User: The target is an inclusion body protein from Janthinobacterium.

Target sequence: MTYEKPWMKLAVHFDADQITNQLDYAFTSCDGSADPRHGPYMGGVHFQQGQHVYLEVNCCGSKAGGFTSFQIVDCCLVSVPQLTQIGPGIPTRYSLPSPFLQSVGATYQFPLDFESHLLPPDPELPELRRVRQEWKHNLDVGQSKGRWELAFIMTVRIIRGEQDLPELRVFSFDPEASVGGRAET

Starting minibinder: MNFTLEIYFEGDYLYAKATTPGGKIPFVMDLDDDDDDDDDPERRLRRKLRMALLMLAVMLRVVARSQQ

Predicted complex (target, then binder):
């Protein structure tokens, strides 16, 4: 999959056998391997105005436990705008409902259009089957500066060999995010 | 559609189970997650509870969609 610059990739990871709902996640920009601003600015992610945001979903699971794959059945992003000061002399104001152009108000429902790949085993963990799904679309970060608390919530069906009952799991994480105002962080 | 939500705390975990006509959907949330960098315990709990309610709402949407 070819990303259009400037891009940010959200990679999420879960274990098919994990007990908790916590997604492991990472944000990587197209210049992120050498960018000192990459990662947790004040514990959050910083988006550039006009940035394209891509989504990659990774799952691992025990081969002996029968893990085969997963099906994403719901995926959404909810934003909670924060009170922020965009610049000197400007009154503090709530941010727009969402930093993303595709959102409807404060919510974005991901179209379930993913390309699935079976990854080779990790040499250090050969017992684990690894499946990656890449979202075939992108979000576009708008021009309005601000800060948000984001909530990423994904519902999956875990697929195992001989399985009698549906196995649905809900996973999530909630990073803080900003657009613009870098000198103010 | 009617459902029940059971919520309880055990140790550092929040357990919840949504029971719907179509089945039961459990979830578990670690309240003492080391990845949480919030230094205000009340704000941390508020964020966790908000996430739990959002996850419940999503689960119910998934159930409702499957009944169409």

Model: All structures and binding changes here come from a model's predictions, not from observation.

User: What does M51I do in the binder's helix?

Model: It is predicted to bind far worse than the starting design. M51 lies against the target's A151, I153, S172, F173 and D174, whereas with isoleucine the model cannot place the binder reliably. A shorter, branched side chain probably cannot follow this surface as flexible methionine does.

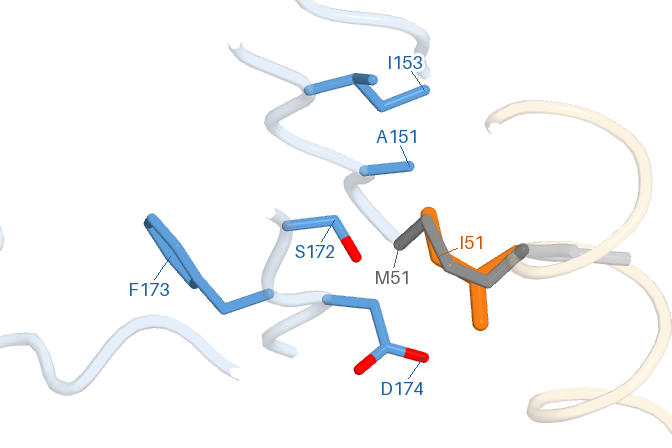
M51I beside target A151, I153, S172, F173 and D174, with the old side chain gray, the new one orange and the target's residues blue. Each close-up shows one of several predicted models, with close polar atoms joined by dashes; the description keeps to bonds found in a majority of the models.

User: What about G23F, in the binder's third strand?

Model: Predicted affinity rises, and this becomes the working design. Glycine makes no lasting contact, while F23 rests on the target's L168, plausibly burying hydrophobic surface. Binder F27 also meets target N21, although binder V28 loses its backbone hydrogen bond to that residue.

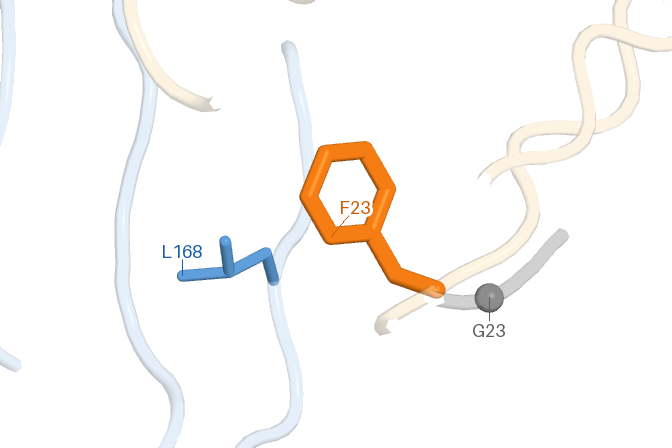
G23F near target L168, with the old binder laid onto the new pose.

User: And L53G, in the helix?

Model: It ranks higher and joins G23F in the working design. Neither leucine nor glycine contacts the target consistently, so the effect is presumably indirect. Binder I25 now touches target L168, and binder V28 contacts target I19 and recovers its bond to N21.

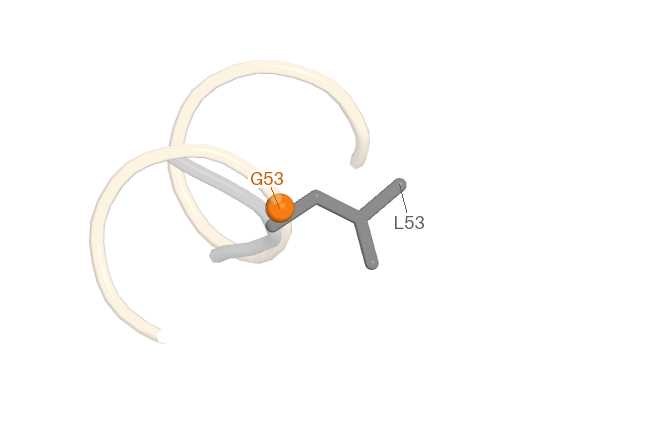
L53G, with no target residue close enough to be drawn.

User: How does F23Q compare?

Model: Predicted affinity falls steeply. Glutamine only grazes the target's L168, where the ring sat, and binder M55 loses contact with target F171. A polar amide seems a poor partner for that leucine, so F23 stays.

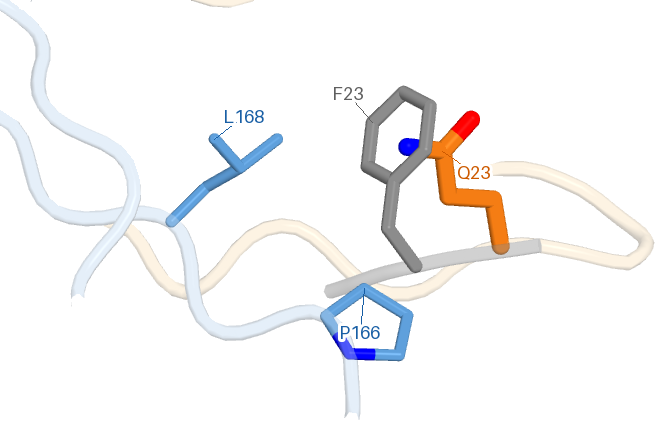
F23Q beside target P166 and L168.

User: What happens with K24R, next along the strand?

Model: It ranks about level with the working design, which keeps lysine. K24 only brushes the target's P166 and L168, while R24 contacts L165 and forms a backbone hydrogen bond with L168. Binder R46 loses a salt bridge to target E149, perhaps offsetting those gains.

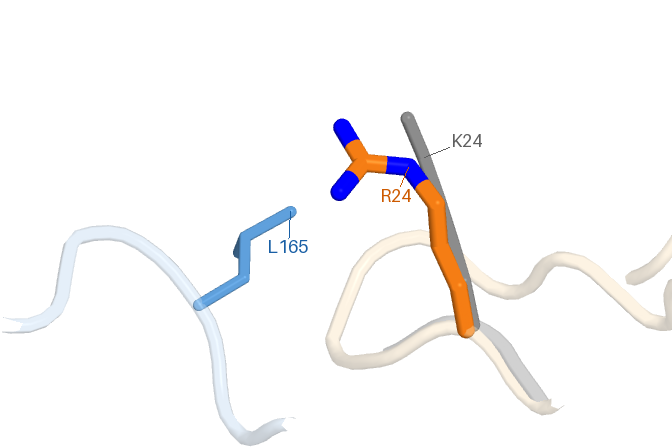
K24R beside target L165.

User: What does the trial of M55R show?

Model: By the model, this variant is much less likely to bind. In the helix, M55 nestles among the target's N21, V170, F171 and S172, but arginine leaves the binding arrangement uncertain. Burying a long, charged side chain there is probably costly.

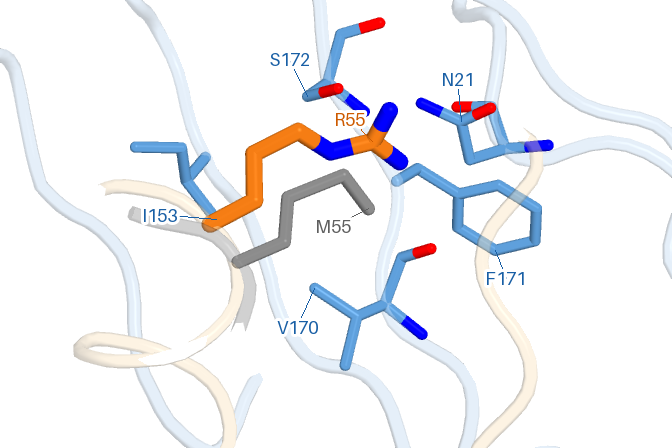
M55R laid onto the earlier design's pose, with target N21, I153, V170, F171 and S172.

User: And V58P, one helical turn further on?

Model: It ranks far lower. Both residues touch the target's I153, but the binder shifts. Its I25 and V28 lose their contacts, F23 gains target V170, and K24 meets E167 while nearing the like-charged R160. Proline cannot donate a backbone hydrogen bond and may distort the helix.

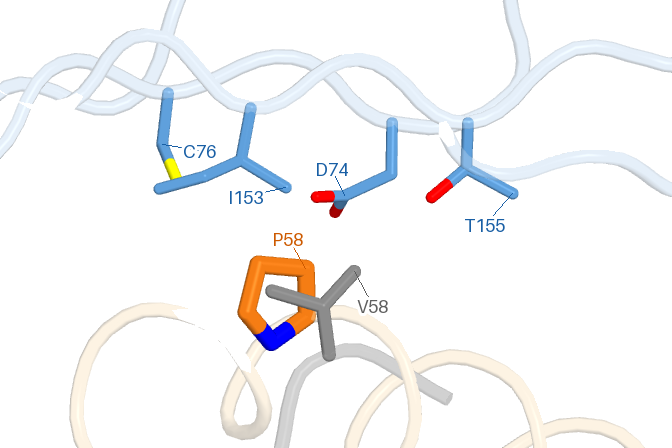
V58P with target D74, C76, I153 and T155.

User: How does L54I fare?

Model: The model predicts much weaker binding. Both residues contact the target's V78 and I153, so the contacts do not explain the drop. Isoleucine branches closer to the backbone, which might suit the helix or the local fit less well.

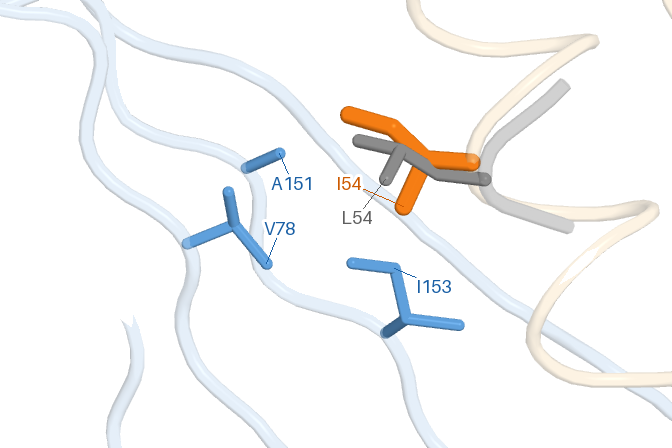
L54I with target V78, A151 and I153.

User: What about R50Y, also in the helix?

Model: It is predicted to bind worse. R50 touches the target's V80 and forms a salt bridge with E149, while tyrosine keeps only V80. Binder R46 also loses its bridge to E149, and M51 loses target F173, though K24 gains a backbone bond to L168. Weaker charge pairing is the likely cause.

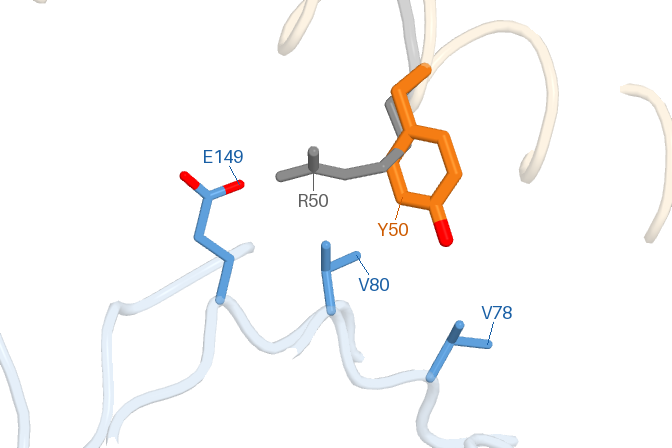
R50Y with target V78, V80 and E149.

User: What does M55Q do?

Model: Predicted affinity drops sharply. Glutamine hydrogen-bonds to the target's N21 and S172 and still touches V170, but lacks methionine's contact with F171. The binder's M51 loses target I153, and its R46 loses the bridge to E149. Together with M55R, this suggests that the site prefers a nonpolar side chain, even over one that makes hydrogen bonds.

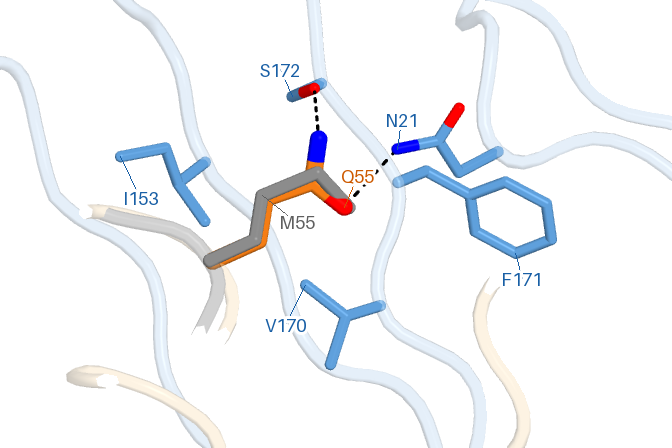
M55Q with target N21, I153, V170, F171 and S172.

User: And M51W?

Model: It ranks far below the working design. Methionine's contacts, from the target's A151 to D174, give way to a complex the model cannot settle on. Since both isoleucine and tryptophan fare badly, shape and flexibility appear to matter here beyond hydrophobicity.

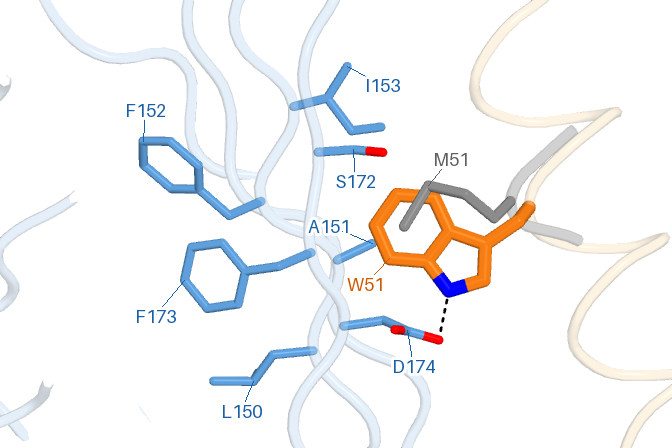
M51W with target L150, A151, F152, I153, S172, F173 and D174.

User: How does V62Q do, toward the helix's end?

Model: It is predicted to bind much worse. Valine touches the target's D74 and T155, glutamine only T155. Farther away, the binder's R46 and R47 lose their salt bridges to target E149 and D174. The longer, polar side chain may change how the whole helix sits.

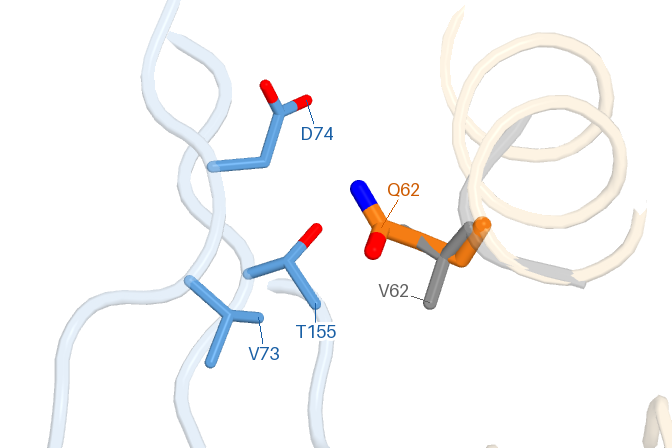
V62Q with target V73, D74 and T155.

User: Back in the strand, what about P26S?

Model: The model makes this variant more likely to bind, and it becomes the working design. Proline leans on the target's R169, whereas S26 forms backbone hydrogen bonds with L168 and V170. Binder K24 gains backbone bonds to target P166 and L168, and I25 reaches V170, although the helix loses the contacts of M55 with F171 and V62 with T155. Serine supplies the backbone NH that proline lacks, which probably lets the two strands pair.

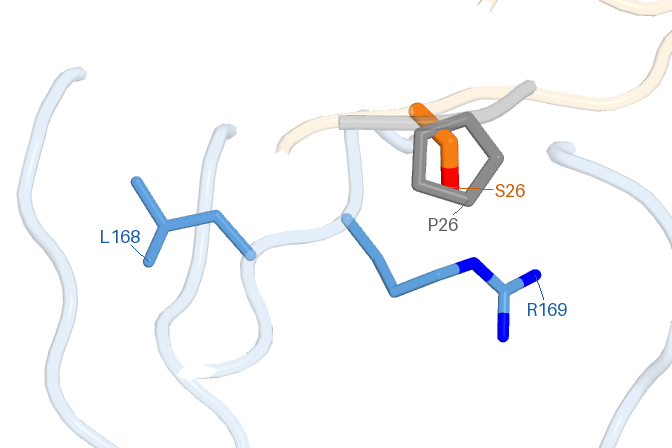
P26S with target L168 and R169.

User: And F27P beside it?

Model: It ranks much lower. Proline touches the target's V170, as phenylalanine does, but binder S26 loses its backbone bond to V170 and M51 loses target I153. New contacts from binder Y13 to target T20 and from V62 to T155 evidently do not compensate. Proline's constrained backbone probably disturbs the strand pairing.

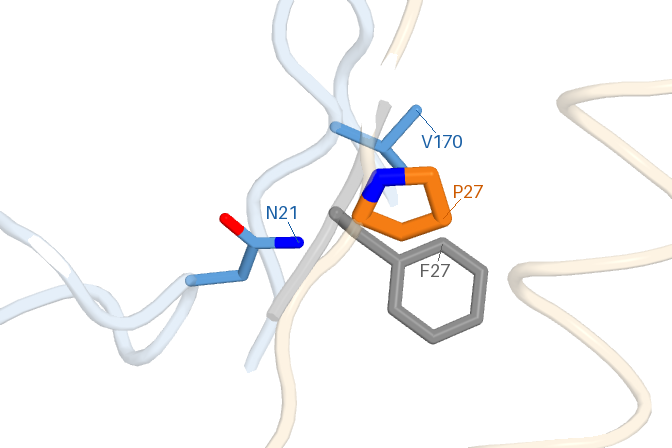
F27P with target N21 and V170.

User: What is the result of I25K?

Model: There is a large fall in predicted affinity. Binder I25 fits against the target's T155, L168 and V170, while with lysine no dependable placement emerges. This mostly hydrophobic patch probably cannot accommodate a charge.

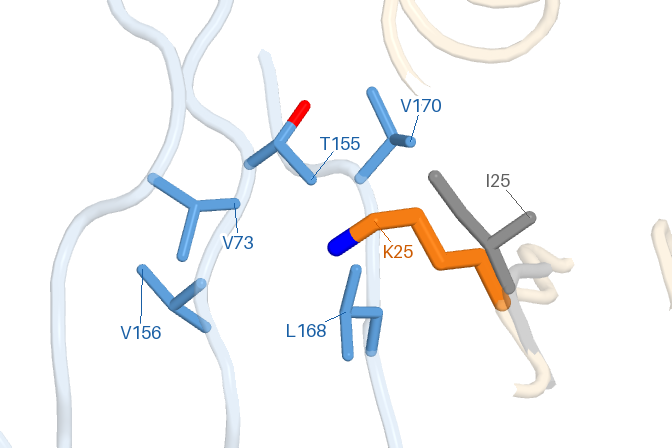
I25K laid onto the earlier design's pose, with target V73, T155, V156, L168 and V170.

User: What does K24R do now that S26 is present?

Model: The ranking is essentially unchanged, so K24 stays. Both residues contact the target's L165 and form backbone bonds with P166 and L168, which either side chain should allow.

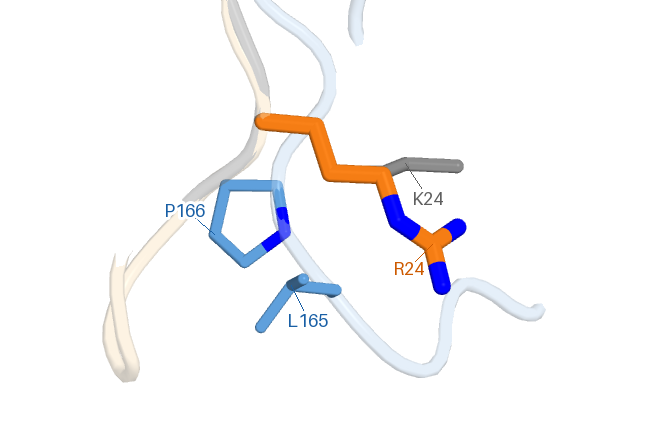
K24R with target L165 and P166.

User: Which design is best overall, and what does this target want?

Model: The best carries the mutations G23F, P26S and L53G, and is predicted to bind far better than the start, with a confidently modelled interface.

Final sequence: MNFTLEIYFEGDYLYAKATTPGFKISFVMDLDDDDDDDDDPERRLRRKLRMAGLMLAVMLRVVARSQQ

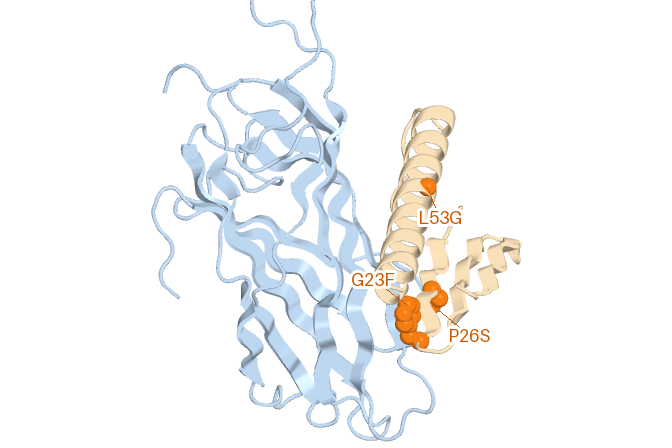
The whole final complex, with the target pale blue, the binder pale orange and the side chains that differ from the start as orange spheres.

The predictions favor a binder strand whose backbone, at 24 and 26, pairs with the target's P166, L168 and V170. They favor hydrophobic side chains alongside: F23 against target P166 and L168, and I25 against T155, L168 and V170. Position 24 accepts lysine or arginine.

On the helix, they favor flexible methionines at 51 and 55, leucine at 54 and valines at 58 and 62, covering the target's surface around I153 and V170. Glycine outranks leucine at 53, for unclear reasons. Arginine is preferred to tyrosine at 50, opposite target E149. Binder R43, R47, R61 and R65 also pair with the target's acidic residues, though no trial tests them.

The model argues against proline at 26, 27 or 58, glutamine at 23, 55 or 62, and positive charge at 25 or 55. It also disfavors the hydrophobic swaps tried at 51 and 54, where exact shape seems to count.